# Editing a nanobody against a Streptomyces beta-galactosidase domain

A histidine in a surface loop of the target, the C-terminal domain of a Streptomyces beta-galactosidase, is gripped through both backbone and side chain by the starting nanobody's CDR3. All structures and binding outcomes here are computed, not measured.

Target: MTGPYAGHRDVETAHRVTPDGTTLLFLLNHGARAAHLTAHAPAADLLTGKRVERGDALPLGPRSVAVLRLQ

Starting nanobody: QVQLQESGGGLVQAGGSLRLSCAASGGTISDYPLAWFRQAPGKAREFAAGISPDGGSTDYEDSVKGRFTISRDNAKNTMYLQMNSLKPEDTAVYYCAAVYAFEIDGSGLIYVPVYWGKGTQVTVSS

Structure prediction before any mutation:
């Protein structure tokens, strides 16, 4: 597919808008290997409490999840 | 929270031009990539054009390359779509979106639409 949407084989993405208008991005690594997310925009990693900046790498372990607050 | 509003749609004859604008309010979108999507009658909403946060990289769906130009003015919190050489098949509701962008293991960019505008109708008559 041309354009900005090109999925990863083992990592599923989903998003939800909370009642207060916050967008959460869920990243689910179904694979047996670690995956590495590289952010192209800022976010807050809710499970680690750390801020993710543009250009930062975020490891996503095997069979694990990340939850990013996008706003 | 961020709200997006498109403007500039309308009726135009084939071969004509339109310029769409997308103004953001309620927050700054300069850190996020922006995109235009379109939804033709009876079809799914599909990517048309995208632009990086600093405006330095653009991407276009094949059927609009060379005819559409996406741009942004971060000082005005606004994105634009210049549409030239319009064809009847460009008829659609055009939506602007702010997207969150990332890569996973060098996969190429993946975009999650975070904010959507309400859409503006573009109708191209033959």
């Amino acid at each position: 597919m041309t354009g900005p949407y090109a999925g990863h084989r083992d990592v599923e993405t989903a998003h939800r808008v909370t009642p207060d208008g916050t967008t959460l991005l869920f990243l689910l690594n179904h694979g047996a290997r670690a995956a590495h997310l590289t952010a192209h925009a800022p976010a807050a990693d809710l499970l680690t409490g750390k801020r993710v900046e543009r250009g930062d790498a975020l490891p996503l372990g095997p069979r694990s999840v990340a939850v990013l607050r996008l706003q | 929270q961020v709200q997006l509003q498109e403007s500039g749609g309308g009726l135009v004859q084939a071969g004509g031009s339109l310029r769409l604008s997308c103004a953001a309010s309620g927050g700054t979108i300069s850190d996020y990539p922006l995109a235009w999507f379109r939804q033709a009658p009876g079809k799914a909403r599909e990517f048309a054009a995208g632009i990086s946060p600093d405006g330095g990289s653009t991407d276009y769906e094949d059927s609009v390359k060379g005819r559409f130009t996406i741009s942004r003015d971060n000082a005005k919190n606004t994105m634009y779509l210049q549409m030239n050489s319009l064809k009847p098949e460009d008829t659609a509701v055009y939506y602007c979106a702010a997207v969150y962008a990332f890569e996973i293991d060098g996969s190429g960019l993946i975009y999650v639409p975070v904010y959507w505008g309400k859409g503006t109708q573009v109708t191209v008559s033959s």

Numbering runs sequentially along each chain, not by an antibody scheme. The histidine is target H40. Edited positions belong to the binder, and each step modifies the working design, the best so far.

## 1. L109F/Y115N

In CDR3, L109 rests on target H40 and Y115 on target Q71. According to the structural model, these edits decrease binding. F109 still meets the histidine, but N115 has no steady contact, so the shorter side chain may fall short of the target.

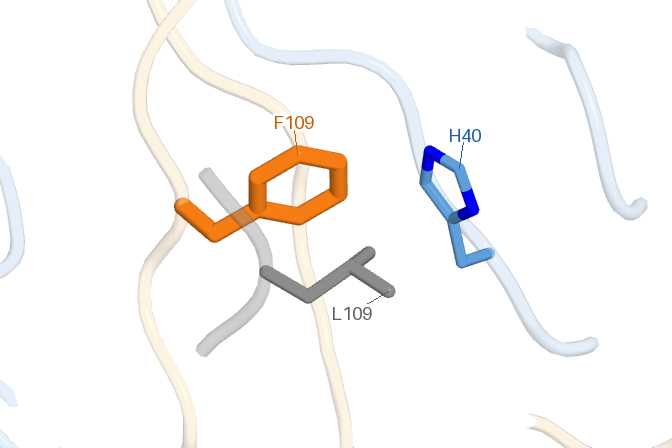
L109F beside target H40, with the old side chain gray, the new one orange and target residues blue. Each close-up shows one of several predicted models, with close polar atoms joined by dashes; the text counts only contacts that most of the models share.

## 2. L109P/V114T

L109 lies against target H40, and V114 against target T23 and L70. Predicted affinity turns out lower. P109 only grazes the surface and the more polar T114 loses target L70, suggesting weaker packing at both positions.

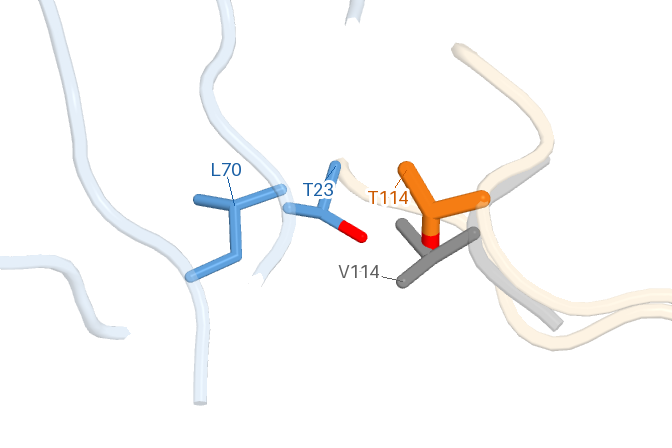
V114T with target T23 and L70.

## 3. D105R/Y111F

D105 hydrogen-bonds to target H36, partly backbone to backbone, while Y111 touches target P4. The prediction is a decline from the working design. The binder docks differently, with R105 forming a salt bridge to target D10 and F111 lacking a stable partner. The new charge pair apparently cannot replace the original arrangement.

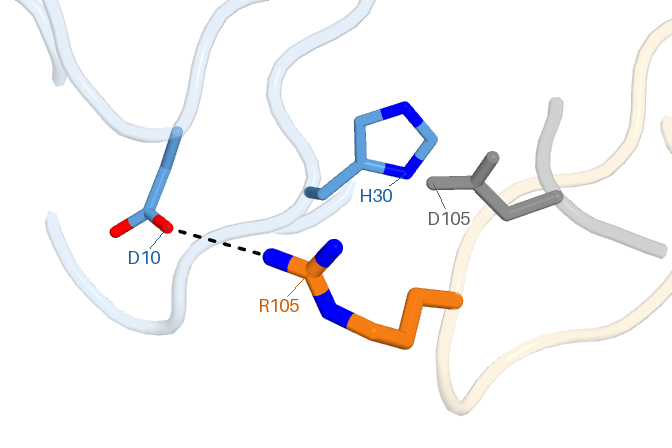
D105R with target D10 and H30, the old binder laid onto the new pose.

## 4. I104L/Y111L

I104 packs against target H8 and V11, and Y111 against target P4. The variant is expected to bind far less tightly. It finds no reliable pose, so contacts cannot explain the loss.

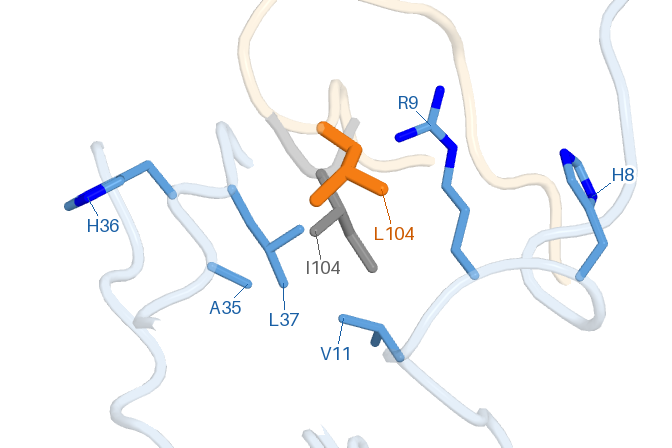
I104L near target H8, V11 and L37.

## 5. D31N/P53R

D31 in CDR1 touches target P42, and P53 in CDR2 touches target R54. Modelled binding decreases sharply, and the binder's placement becomes uncertain. Removing an acid and adding an arginine near a target arginine could be electrostatically unfavorable.

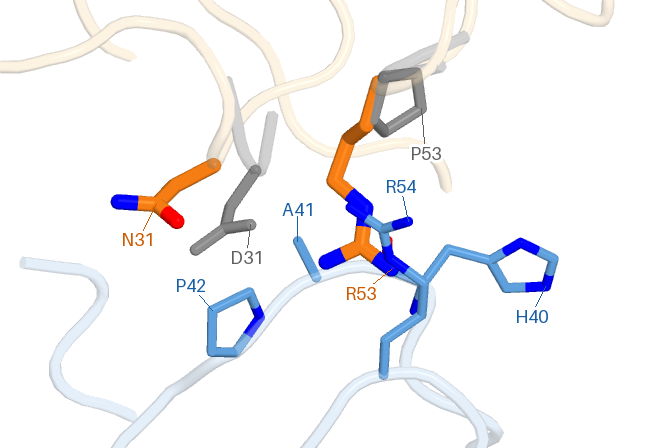
D31N/P53R near target P42 and R54, the variant laid onto the earlier pose.

## 6. Y100F/I110M

Y100 sits among target L25, A41, A43, L68 and L70, hydrogen-bonding to the A41 backbone. I110 touches target A6 and G7. Computed affinity turns out much higher, and this becomes the working design.

F100 gives up the hydrogen bond but adds target A39 and P42, while M110 moves to target Y5. Such a nonpolar pocket plausibly prefers a ring without a hydroxyl, though either edit could account for the gain.

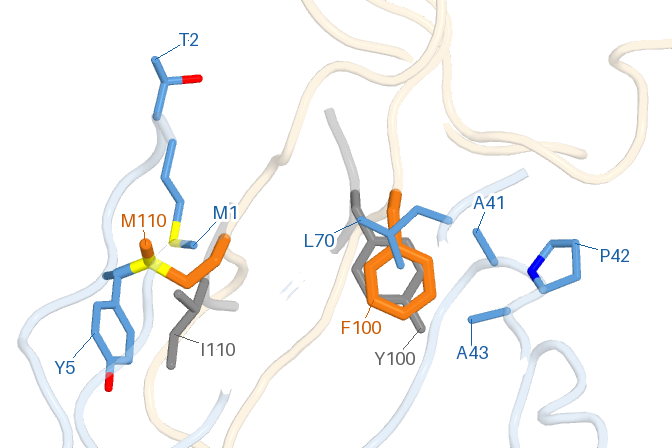
Y100F/I110M with target Y5, A41, P42, A43 and L70.

## 7. V112Q/P113E

V112 contacts target H15 and L70, while P113 brushes target T23. A steep decline is predicted, with no dependable docking. Polar and charged side chains may be costly beside this partly hydrophobic surface.

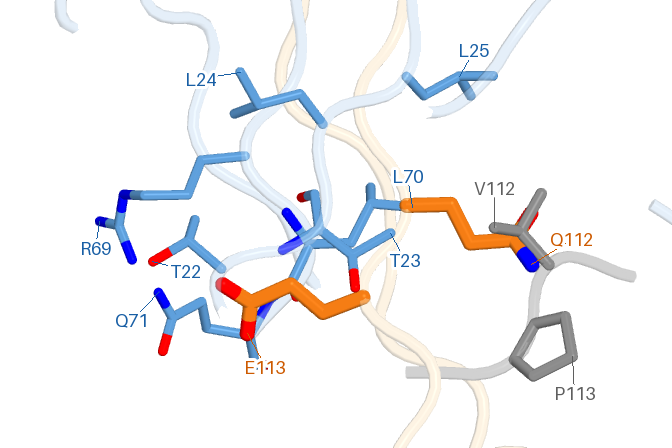
V112Q/P113E near target T23, L25 and L70, the variant laid onto the earlier pose.

## 8. F100G/L109F

F100 fills the pocket between target L25, A41 and L70, and L109 covers target H40. These edits probably leave the binder much more weakly bound. G100 scarcely reaches target A41, the pose shifts, and binder D31 and P53 lose their packing. F109 keeps its contact, making the emptied pocket the likelier cause.

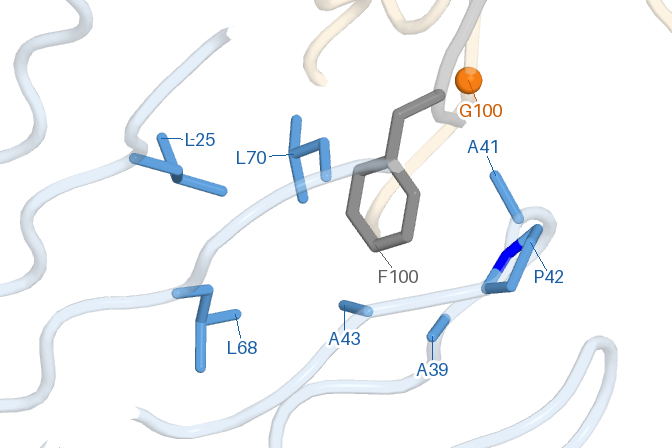
F100G with target L25, A41, L68 and L70.

## 9. F102Y/L109V

F102 lies on target strand residues T13, L25 and L37, and L109 on target H40. In the model, binding decreases greatly. Y102 loses target T13, and V109 leaves the histidine to skim target P4, Y5 and A6. A hydroxyl on a greasy surface and a shortened side chain could both contribute.

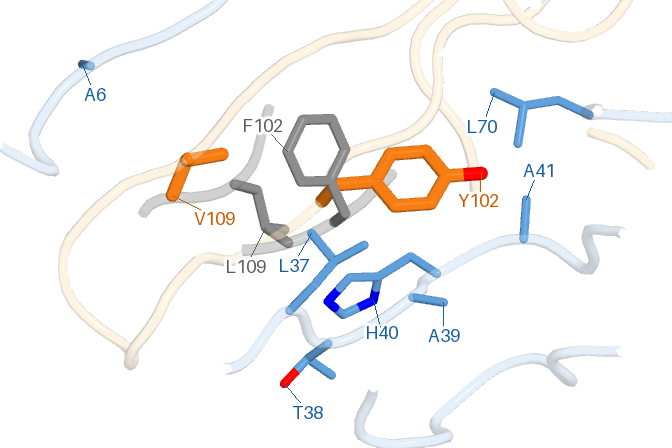
F102Y/L109V near target A6, L37 and H40.

## 10. F100V/G108R

F100 occupies its nonpolar pocket, whereas G108 has no lasting target contact. Predicted affinity comes out far lower. V100 retains only target A41 and L70, and R108 finds no partner. The pose shifts and binder D31 loses its salt bridge to target R54. Valine seems too small for the pocket.

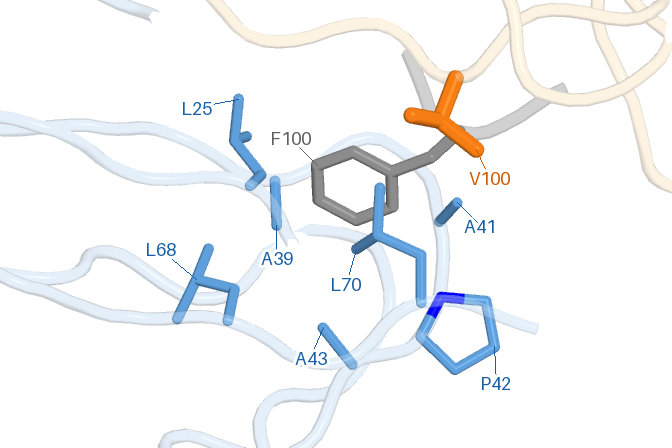
F100V with target L25, A41, L68 and L70.

## 11. F100L/I104L

F100 spans the pocket from target L25 to P42, and I104 meets target H8 and V11. The computed result is a large decline, without a trustworthy pose. Both replacements are hydrophobic, which suggests that shape matters at one or both positions.

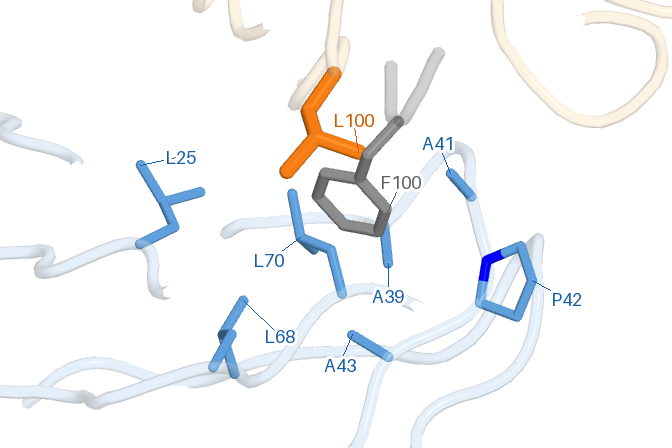
F100L with target L25, P42, L68 and L70.

## 12. P33H/Y115L

P33 in CDR1 lightly touches target H40 and A41, while Y115 leans on target Q71. Binding is expected to be less tight. H33 gains no real packing, L115 loses the glutamine, and binder F100 slips from target A39 and P42. As in step 1, replacing Y115 sacrifices a contact that may need a long ring.

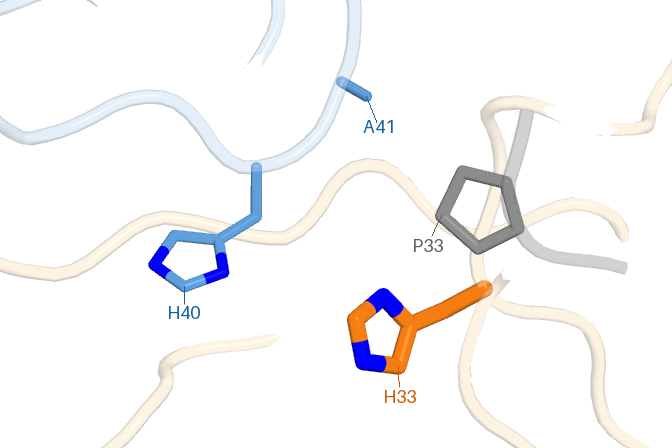
P33H beside target H40 and A41.

## 13. Y32T/D105V

Y32 in CDR1 packs against target P42, and D105 hydrogen-bonds to target H8 and H36. The model indicates a large decrease in binding. The binder settles differently, with T32 on target P19 and V105 by target H30 and R63. Both replacements of D105 accompany a changed pose, suggesting that its carboxylate helps position the loop.

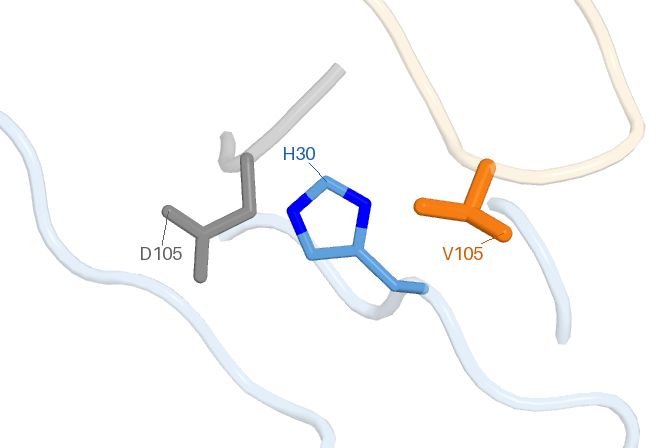
D105V with target H30, the old binder laid onto the new pose.

## 14. F100G/Y111F

F100 sits in its pocket, and Y111 now touches target G3. Modelled affinity turns out lower. F111 moves to target M1, and G100 again leaves the pocket nearly empty as the pose shifts. Binder F102 picks up target A39 and L70, evidently without compensating. The contacts do not explain why this loss is milder than in step 8.

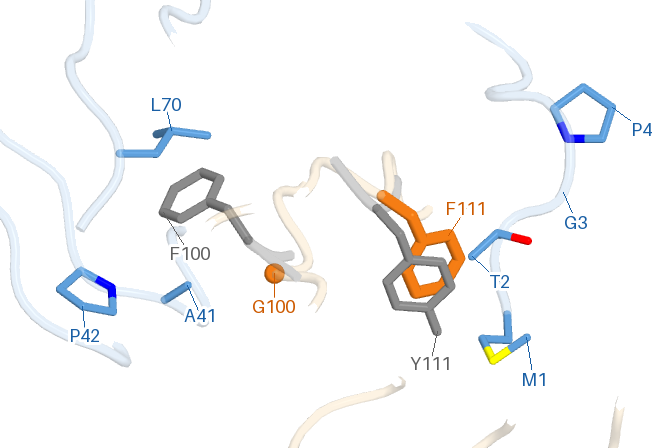
F100G/Y111F with target M1, G3, A41 and L70.

## 15. M110A/P113L

M110 lies on target Y5, and P113 barely reaches target T23. The prediction is an improvement, and both edits enter the working design. A110 and L113 make the same contacts as their predecessors, leaving the gain unexplained. A change in the loop's preferred shape is one possibility.

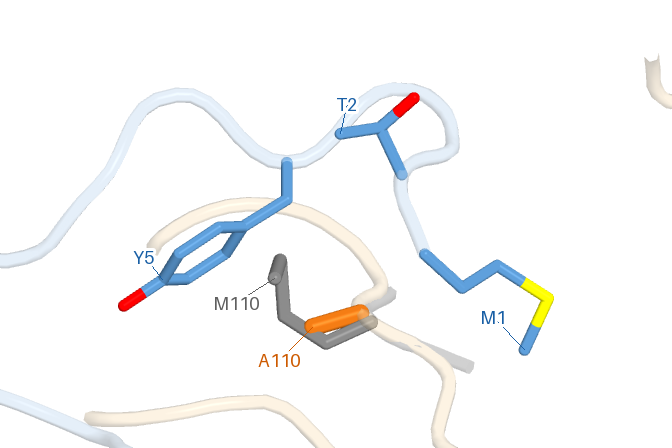
M110A near target M1, T2 and Y5.

## 16. Y32F/F100Y

Y32 and F100 both touch target P42, with F100 also reaching the pocket's leucines. The variant probably binds far less tightly. Y100 regains its hydrogen bond to target A41 but loses target A39 and L68, while F32 merely grazes target L70. This agrees with step 6 in suggesting that packing outweighs that bond, although the CDR1 edit may share responsibility.

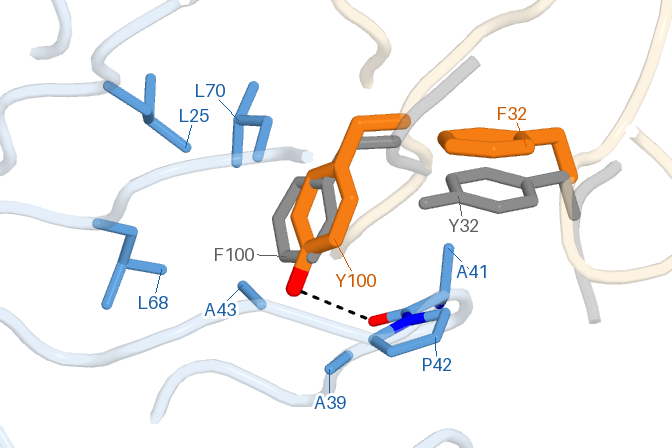
Y32F/F100Y with target A39, A41, P42, L68 and L70.

## 17. I104L/L113P

I104 contacts target H8, V11 and L37, and L113 skims target T23. Computed binding decreases sharply. L104 keeps the same partners, but binder F100 loses target A39 and P42, and the salt bridge from binder D31 disappears. Every variant containing I104L is predicted to fare much worse, hinting that isoleucine's branching supports the loop, though that edit is never tested alone.

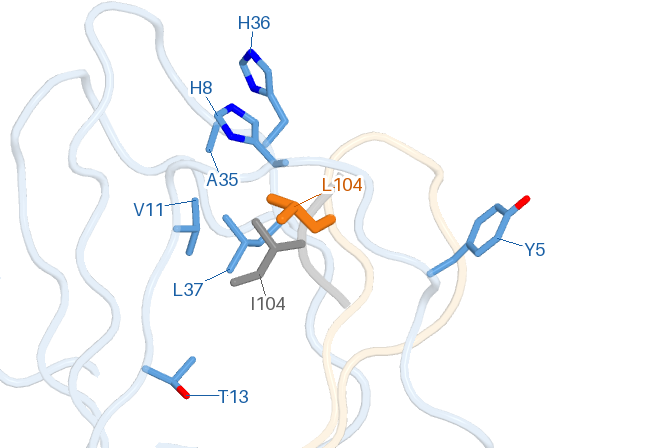
I104L with target H8, V11 and L37.

## What the target wants

The best design is that of step 15. It carries Y100F/I110A/P113L, has a confidently modelled interface and is predicted to bind far better than the start.

Final nanobody: QVQLQESGGGLVQAGGSLRLSCAASGGTISDYPLAWFRQAPGKAREFAAGISPDGGSTDYEDSVKGRFTISRDNAKNTMYLQMNSLKPEDTAVYYCAAVFAFEIDGSGLAYVLVYWGKGTQVTVSS

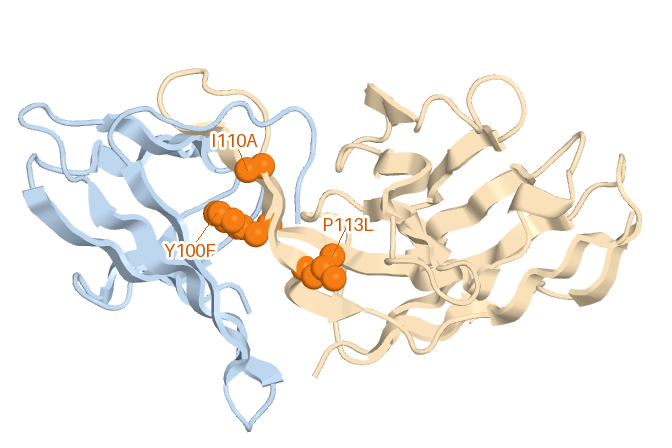
The final complex, with the target pale blue, the binder pale orange and side chains changed from the start as orange spheres.

The predictions favor a CDR3 that pairs its backbone with target H36, T38 and H40, through binder D105, E103 and A101, while laying hydrophobic side chains alongside. They favor phenylalanine at binder position 100 for the pocket of target alanines and leucines, phenylalanine at 102 over target L25 and L37, and isoleucine at 104 against target V11. Aspartate at 105 suits target H8 and H36, and leucine at 109 covers target H40.

Around this core, they favor keeping binder V112 and V114 against target L70, Y115 by target Q71, and D31 near target R54. Alanine suffices at 110, paired with leucine at 113.

Changes to avoid include shrinking position 100, adding hydroxyls to the rings at 100 or 102, swapping I104 for leucine, replacing D105, and placing polar groups at 112 to 114 or positive charge near target R54. Because every step changes a pair of residues, these preferences remain inferences.